# Nanobody design against an SCF ubiquitin ligase subunit

The target was a eukaryotic subunit of the SCF E3 ubiquitin ligase, a complex that tags proteins for degradation.

Target sequence: MVLLTTSDNEQFNADREVVERSVLIKNMLEDVGESDQAIPLPNVSSAVLKKVLEYCEHHRGEPLPSADAEQNQDETRKRTTDISEWDQKFISVDQEMLFEIILAANYLDIKSLLDVGCKTVANMIKGKTPEEIRKLFNIVNDFTPEEEAQIKKENEWAEDR

Starting nanobody (VHH): QVQLVESGGGLVQAGDSLRLSCAASGRTGGILIMAWFRQAPGKEREFVAAIMRFNSYTYYADSVRGRFTISKDNAKNTVNLRMNSLKSEDTAIYYCAALRLERGSSGSSRRSLFYWGQGTQVTVSS

The predicted pose of the binder on its target:
């Protein structure tokens, strides 16, 4: 069992096999070795971590793509927008949660979950006009100058400025 | 702000190949997806292809599957669309697009920003 601490200071106790579907957590566990201390996840809230652990639990025991990661062995799946029935139901969440799951999957390096999230976004934009996409997402041109300034100020602490 | 600049459009004959390029500049951190859309005269803009910034996963519209290939160079913040076996129905303005994620005011919500390039004309004569 592995103890995790979220950005909102909630603790989760999860099976090692489940959480090691995250390459980030797997590498941290290899570096720390034997420890009772919680692994801090400062960029993942408890609500998001619940969804991530639900995904990882459902896919328990499936082969990790680490041996052939970023290679073309999944080309058919990469070139379609197909998402399994369970994964479709799992990712049927509001847009804010969808983006939080995508960011968490990227941070935690859970490639299959990141793929499900990104396919979902690709499906949302597929066949839509620019006006429909703008209504679906919050686009900069819909903000007042003050709102744009506030968003820019709050994003200045983001790593990828 | 993210600026997207397309290049590589032009006039070609059916069966030819063409390569489009899109360079992203500005606040390119946080870009999750880069994509190509196209708009033929008198038709709605439609999805063509997309690629993830963080991995090699790609997505294609059925109408271009097997003929078009999207690729990226993350170091140069560019995405390319190689178009083979061009047909007259591929005639369109091709737009580069990027989805960038931004953090909201409290840090507990996010907003998405979808950026568009100015477009590049591709004309396929029969």
């Amino acid at each position: 069992m592995v103890l995790l601490t979220t950005s909102d200071n909630e603790q989760f106790n999860a099976d090692r096999e489940v959480v090691e579907r995250s390459v980030l957590i797997k590498n941290m566990l290899e570096d720390v070795g034997e420890s009772d201390q919680a692994i801090p996840l400062p960029n993942v809230s408890s609500a998001v971590l619940k969804k991530v652990l639900e995904y990882c639990e459902h896919h328990r025991g499936e082969p990790l793509p680490s041996a052939d990661a970023e290679q073309n062995q999944d080309e058919t799946r990469k070139r379609t927008t197909d998402i399994s029935e369970w994964d479709q139901k799992f990712i049927s969440v509001d847009q804010e949660m969808l983006f939080e799951i995508i960011l968490a999957a990227n941070y935690l390096d859970i490639k299959s979950l990141l793929d499900v999230g990104c396919k979902t976004v690709a499906n949302m934009i597929k066949g839509k006009t620019p006006e429909e996409i703008r209504k679906l997402f919050n686009i900069v041109n819909d903000f007042t100058p003050e709102e744009e300034a506030q968003i820019k100020k709050e994003n200045e602490w983001a790593e990828d400025r | 702000q993210v600026q997207l600049v397309e290049s590589g459009g032009g006039l070609v004959q059916a069966g030819d190949s063409l390569r489009l390029s899109c360079a992203a500049s500005g606040r390119t951190g946080g870009i999750l997806i880069m994509a190509w859309f196209r708009q033929a005269p008198g038709k709605e803009r439609e999805f063509v292809a997309a690629i993830m910034r963080f991995n090699s996963y790609t997505y294609y519209a059925d109408s271009v599957r097997g003929r078009f290939t999207i690729s990226k160079d993350n170091a140069k913040n560019t995405v390319n669309l190689r178009m083979n076996s061009l047909k007259s129905e591929d005639t369109a303005i091709y737009y580069c697009a990027a989805l960038r994620l931004e953090r909201g005011s409290s840090g507990s919500s996010r907003r998405s920003l979808f950026y568009w390039g100015q477009g590049t004309q591709v004309t396929v004569s029969s």

The site was a largely helical face, with hydrophobic target residues such as Phe99, Ile102, Val121, Ile125 and Ile133 bordered by charged side chains and a loop. The starting binder met it with all three CDRs and part of its framework. Residues are numbered sequentially along each chain, not by an antibody scheme. Nothing was assayed: all structures and effects on binding were computed.

## Trial 1: Glu102Asp

With Glu102Asp in the binder, the complex was predicted to be about as stable as before. Neither acid held a lasting target contact from this CDR3 position, although the binder settled differently. The starting design was kept.

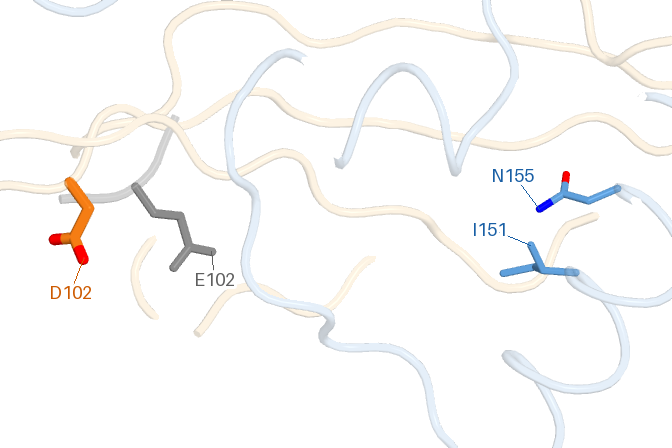
Glu102Asp near target Ile151 and Asn155, with the old side chain gray, the new one orange and target residues blue. Throughout, dashed lines are the polar contacts of just the one model drawn; the discussion ignores those that don't recur across predictions.

## Trial 2: Ser109Tyr/Ser112Asn

Introduced into CDR3, Ser109Tyr/Ser112Asn had no clear effect on predicted binding and was not kept. Asn112 stayed against target Phe99 and added a hydrogen bond to target Gln95, while position 109 remained unengaged. Binder Arg110 lost its salt bridge to target Glu100, so gains and losses may have cancelled.

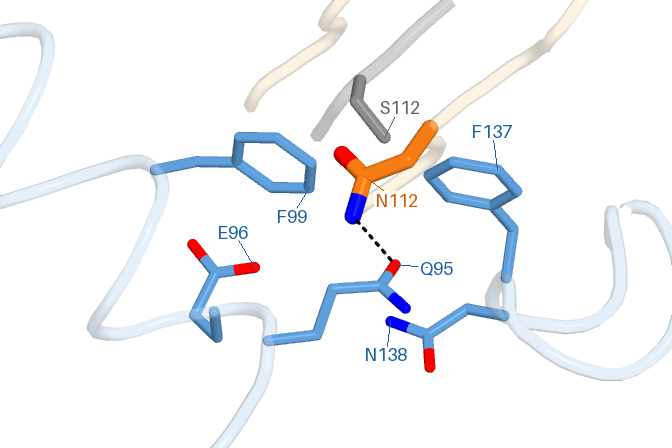
Ser112Asn with target Gln95, Glu96, Phe99, Phe137 and Asn138.

## Trial 3: Ser56Arg/Ser105Gly

Judged against the best design so far, Ser56Arg/Ser105Gly left predicted binding essentially unchanged. Ser56 in CDR2 had only grazed target Glu70 and Lys78, and neither new residue found a partner. Both edits were dropped.

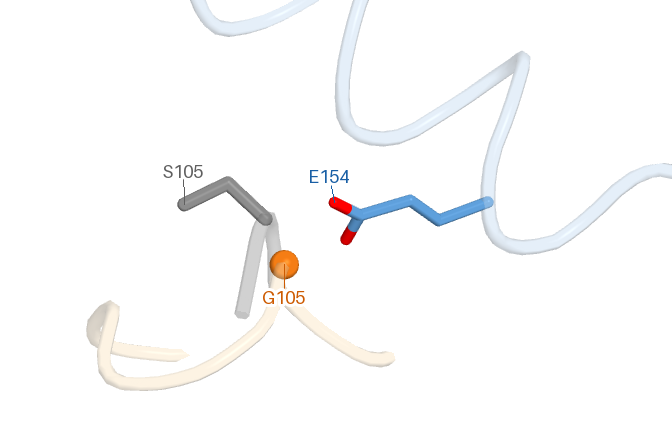
Ser105Gly near target Glu154.

## Trial 4: Phe54Gln/Ser108Arg/Leu113Tyr

The complex carrying Phe54Gln/Ser108Arg/Leu113Tyr was modelled as about equally stable, and the edits were dropped. In CDR2, Phe54 had rested against target Asn106, a polar neighbour to which glutamine could also hydrogen-bond. Arg108 and Tyr113 in CDR3 made no lasting contact.

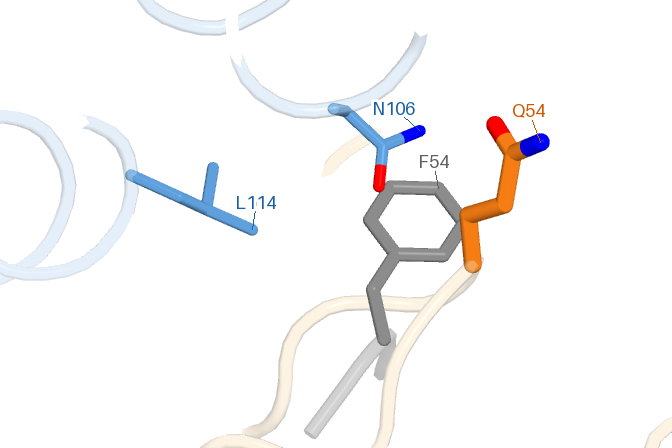
Phe54Gln with target Asn106 and Leu114.

## Trial 5: Leu99Met/Ser105Asp/Arg111Gly

Adding Leu99Met/Ser105Asp/Arg111Gly to CDR3 made little difference to predicted binding, and none was kept. Met99 reached target Phe137 as well as Phe99, and Asp105 only brushed the surface. Position 111 traded contact with target Phe143 for a backbone hydrogen bond to target Glu96, while binder Arg110 again lost its salt bridge.

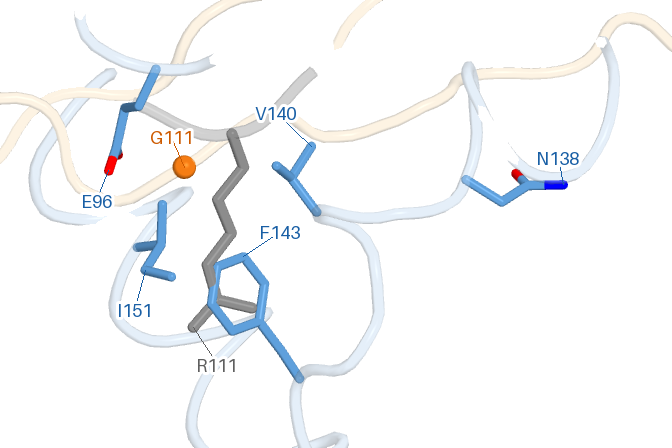
Arg111Gly with target Glu96, Asn138, Val140, Phe143 and Ile151.

## Trial 6: Gly29Leu/Leu32Ile/Arg103Leu

Relative to the best design so far, Gly29Leu/Leu32Ile/Arg103Leu diminished predicted binding and was discarded. Of the original residues, only Leu32 in CDR1 had steadily touched the target, at Ile102. The variant could not be placed reliably on the target, so contacts could not explain the loss.

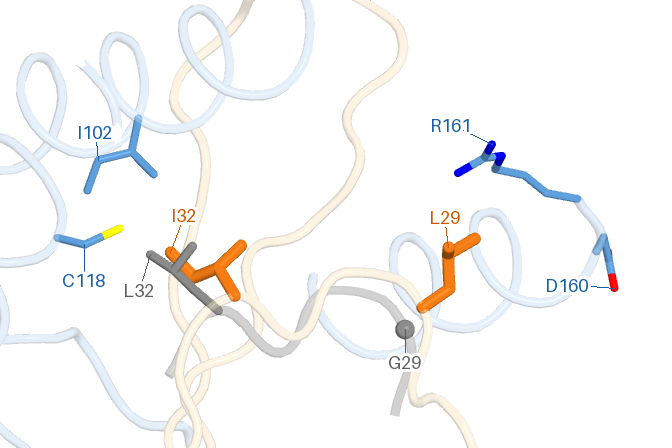
Leu32Ile and Gly29Leu with target Ile102, Cys118, Asp160 and Arg161.

## Trial 7: Arg100Lys/Arg111His

With Arg100Lys/Arg111His in CDR3, predicted stability stayed about level, and the pair was not kept. Position 100 remained unengaged. His111 gave up the arginine's contact with target Phe143 and merely skimmed target Glu96, suggesting that the contact had been worth little.

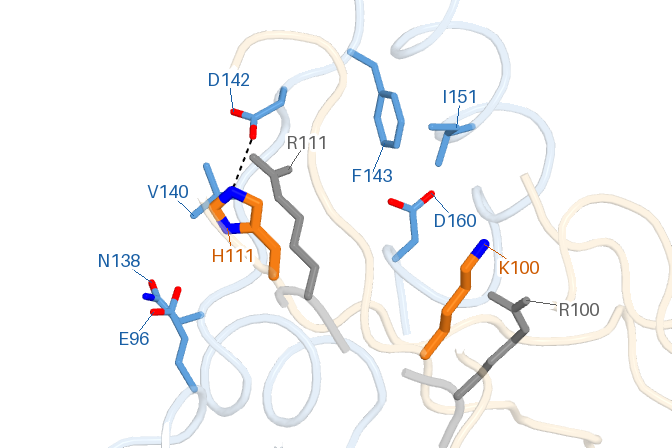
Arg111His and Arg100Lys with target Glu96, Asn138, Val140, Asp142, Phe143, Ile151 and Asp160.

## Trial 8: Leu32Ile/Ser105Glu

Introducing Leu32Ile/Ser105Glu had no appreciable effect on modelled binding, and neither edit was kept. Position 32 exchanged one hydrophobic target partner, Ile102, for another, Phe99, and Glu105 found none. Isoleucine's tolerance here pointed to Gly29Leu, Arg103Leu or the combination as the trouble in trial 6.

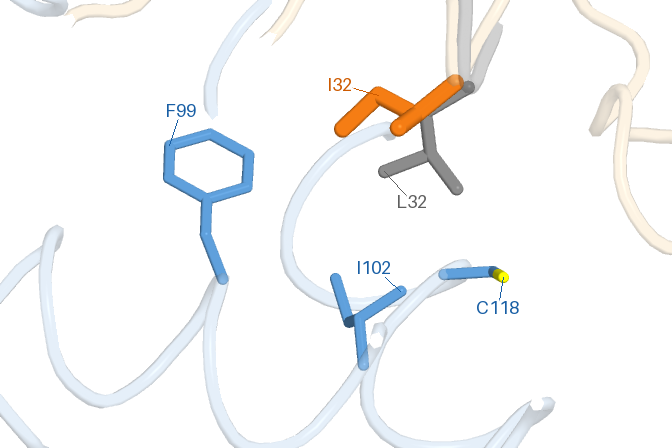
Leu32Ile with target Phe99, Ile102 and Cys118.

## Trial 9: Gly30Asn/Arg110Val

Against the best design so far, Gly30Asn/Arg110Val conferred improved predicted binding and was carried forward. In CDR3, Arg110 had lain against target Leu103 and formed a salt bridge with Glu100. The compact, nonpolar valine sat against target Phe99 and Glu100 instead. As the binder moved, its Ser112 and Phe114 formed backbone-to-backbone hydrogen bonds with target Asn138. Asn30 in CDR1 made no lasting contact, making valine the likelier contributor, though it was not tested alone.

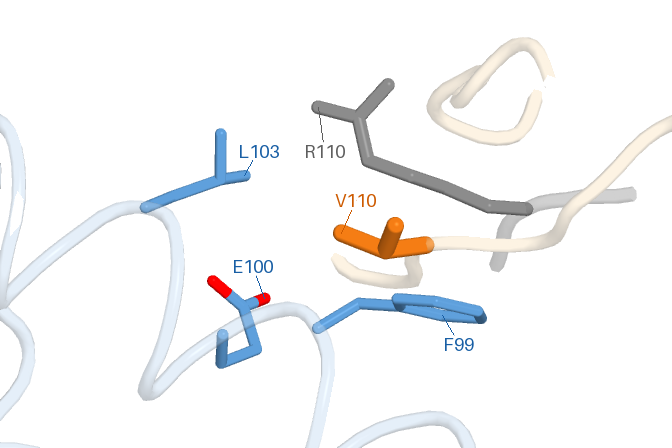
Arg110Val with target Phe99, Glu100 and Leu103.

## Trial 10: Thr58Val/Leu99Met

Once the binder acquired Thr58Val/Leu99Met, the complex was predicted to be roughly as stable as before, and the pair was dropped. Met99 touched the same target rings as leucine, Phe99 and Phe137, and Val58 in CDR2 stayed unengaged. The backbone bonds to target Asn138 disappeared, perhaps offset by new CDR2 contacts with target Ala122 and Lys126.

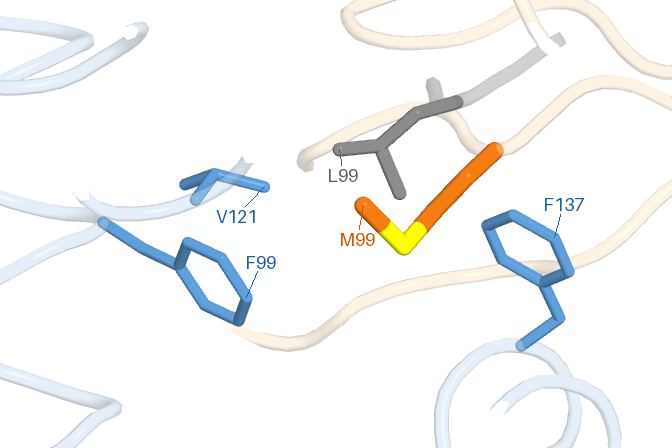
Leu99Met with target Phe99, Val121 and Phe137.

## Trial 11: Tyr57Trp/Phe114Tyr

In this binder, Tyr57Trp/Phe114Tyr impaired predicted binding and was rejected. In CDR2, Trp57 left target Asp115 for Glu75, Cys118, Lys119 and Ala122. In CDR3, Tyr114 kept target Phe137 but lost Ile125, Ile133, Ile139 and the backbone bond with Asn138. A hydroxyl may have suited that hydrophobic cluster poorly, or the bulky tryptophan may have displaced the binder.

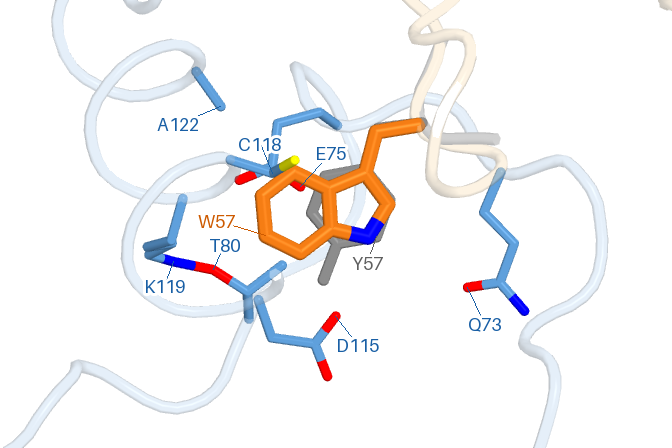
Tyr57Trp, with the old binder overlaid on the new pose, near target Gln73, Glu75, Thr80, Asp115, Cys118, Lys119 and Ala122.

## Trial 12: Arg111Gly

Compared with the best design so far, Arg111Gly alone improved predicted binding and was retained. Both residues only brushed the target, but the interface rearranged. Binder Glu102 reached target Phe143, Ser105 hydrogen-bonded to target Glu147 and Gln1 met target Glu154, while the backbone pairing with Asn138 was lost. Glycine's small size and flexibility may have let CDR3 settle better. The same edit had brought no gain with different companions in trial 5, so its benefit probably depended on context.

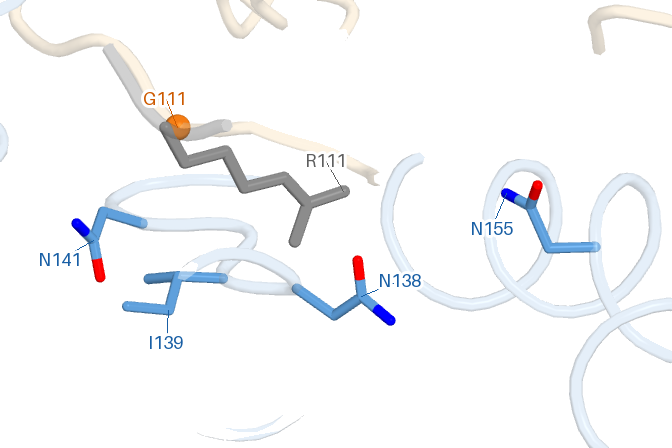
Arg111Gly with target Asn138, Ile139, Asn141 and Asn155.

## Trial 13: Leu99Val/Ser109Arg

With Leu99Val/Ser109Arg in CDR3, the complex was predicted to be more stable, and both edits were carried forward. Val99 preserved the contact with target Phe137. Ser109 had hydrogen-bonded to the backbone of target Asn141, whereas arginine lay along Glu96 and Asn141 and made a salt bridge and a backbone hydrogen bond to Asp142. A long cation plausibly suited this acidic patch, but the two edits were not separated.

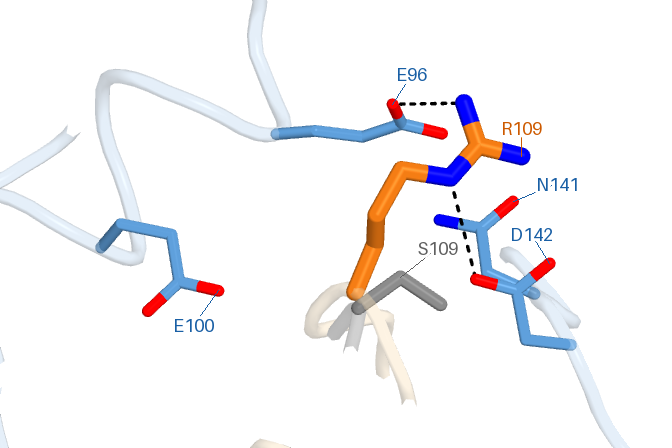
Ser109Arg with target Glu96, Glu100, Asn141 and Asp142.

## Trial 14: Arg109Gln/Val110Gly/Phe114Trp

Set against the best design so far, Arg109Gln/Val110Gly/Phe114Trp greatly diminished predicted binding and was discarded. Neutral Gln109 lost the bonds to target Asp142. Gly110 had no side chain to place against target Phe99 and Glu100, and its backbone bond switched from target Asn141 to Glu96. Trp114 met target Phe137 and Ile139 but lost the backbone bond to Asn138. Several CDR3 anchors went together, so no single edit could be blamed.

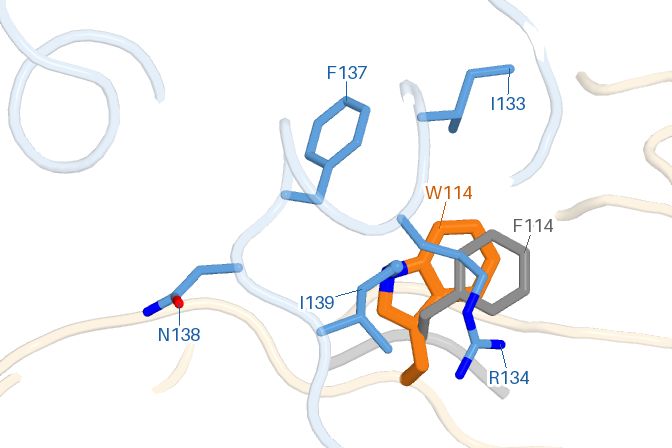
Phe114Trp with target Ile133, Arg134, Phe137, Asn138 and Ile139.

## Trial 15: Ser106Gln/Leu113Val

The complex carrying Ser106Gln/Leu113Val in CDR3 was modelled as less stable, and the pair was rejected. Gln106 still bonded to the backbone of target Asp142, now through its own backbone, and also touched target Thr144. Val113 kept target Ile151 but lost leucine's backbone pairing with target Phe137. With gains alongside that loss, the contacts did not clearly explain the decline.

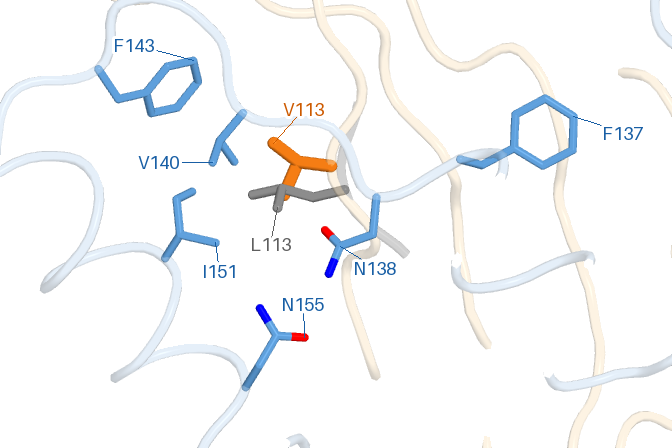
Leu113Val with target Phe137, Asn138, Val140, Phe143, Ile151 and Asn155.

## Trial 16: Ile33Val/Ser56Asp/Tyr59Glu

Introduced together, Ile33Val/Ser56Asp/Tyr59Glu improved predicted binding and were carried forward. In CDR2, Tyr59 had leaned on target Ile125 and Lys126, while glutamate touched Ala122 and formed a salt bridge with Lys126. In CDR1, position 33 moved from target Val121 and Phe137 to Ile125. Asp56 stayed unengaged, and binder Arg109 lost its salt bridge to target Asp142. The new charge pair was a plausible, though not isolated, source of the gain.

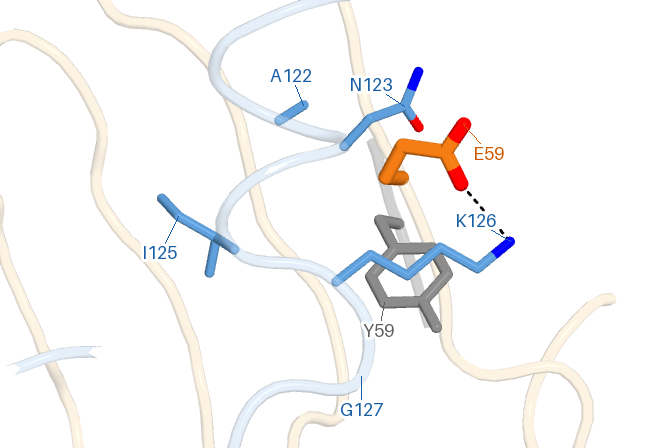
Tyr59Glu with target Ala122, Asn123, Ile125, Lys126 and Gly127.

## Trial 17: Val33Leu/Phe54His

Judged against the best design so far, Val33Leu/Phe54His weakened predicted binding and was dropped. Leu33 kept target Ile125 and added Ala122. Phe54 had covered target Ile102, Leu103, Asn106 and Leu114, but the smaller, more polar histidine retained only Leu114. Glutamine had been tolerated in trial 4, when Phe54 touched only Asn106, so the ring may have mattered only once seated in this hydrophobic patch. The larger Leu33 could also have contributed.

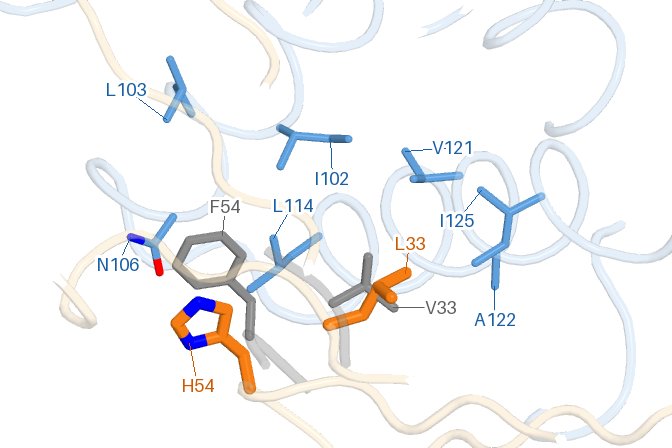
Phe54His and Val33Leu with target Ile102, Leu103, Asn106, Leu114, Val121, Ala122 and Ile125.

## Trial 18: Tyr57His/Leu113Ile

With Tyr57His/Leu113Ile, predicted stability was about the same, and the edits were not kept. His57 retained target Lys119 but lost Cys118 and Ala122. Ile113 lost target Ile151 and the backbone pairing with Phe137, and binder Arg109 lost hydrogen bonds to target Asn141 and Asp142. The contacts did not explain why this cost so little, but the result suggested that the lost pairing alone did not account for trial 15.

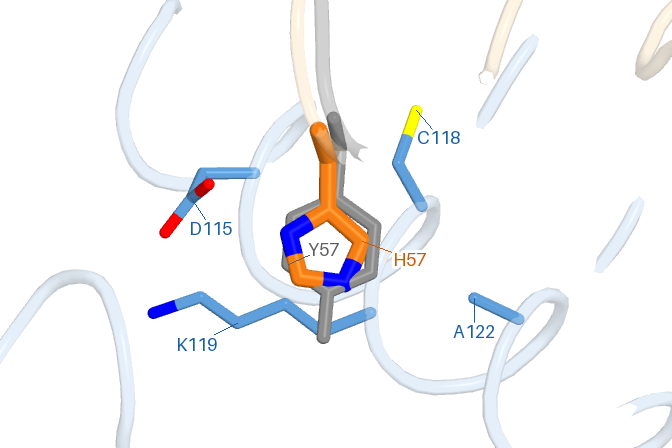
Tyr57His with target Asp115, Cys118, Lys119 and Ala122.

## The best design and what the target wants

The best design came from trial 16 and carried Gly30Asn/Ile33Val/Ser56Asp/Tyr59Glu/Leu99Val/Ser109Arg/Val110 in place of arginine/Arg111Gly. It was predicted to bind far better than the start, with a confidently modelled interface.

Final sequence: QVQLVESGGGLVQAGDSLRLSCAASGRTGNILVMAWFRQAPGKEREFVAAIMRFNDYTEYADSVRGRFTISKDNAKNTVNLRMNSLKSEDTAIYYCAAVRLERGSSGSRVGSLFYWGQGTQVTVSS

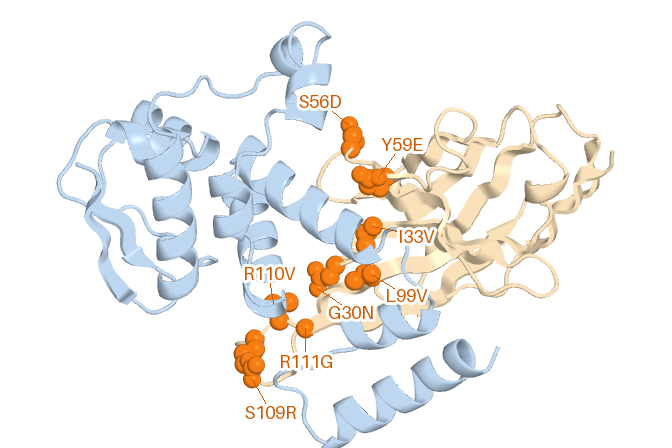
The final complex, with the target pale blue, the binder pale orange and side chains that differ from the start as orange spheres.

The predictions favored broad nonpolar coverage of the target's helices. Binder Leu32, Phe54, Leu101 and Val110 covered the patch around target Phe99, Ile102 and Leu103. Binder Val33, Val99, Phe114 and framework Phe37 and Phe47 covered target Ile125, Ile133 and Phe137, while Met52 and Tyr57 lay over target Cys118.

At the rim, they favored complementary charges: binder Glu59 for target Lys126, Arg109 for Glu96 and Asp142, and Arg103 for Glu100. Binder Arg65 remained near the like-charged Lys126, an untested liability. They also favored a CDR3 with compact residues at 110 and 111, which hydrogen-bonded along target Phe137 to Asp142, often through its backbone. Of the retained edits, only Arg111Gly was tested alone.

The predictions argued against stripping the side chains at binder 109 and 110, replacing Phe114 with tyrosine or tryptophan, making a well-seated Phe54 polar, and the pairs Ser106Gln/Leu113Val and Gly29Leu/Arg103Leu, although each warning came from combined edits.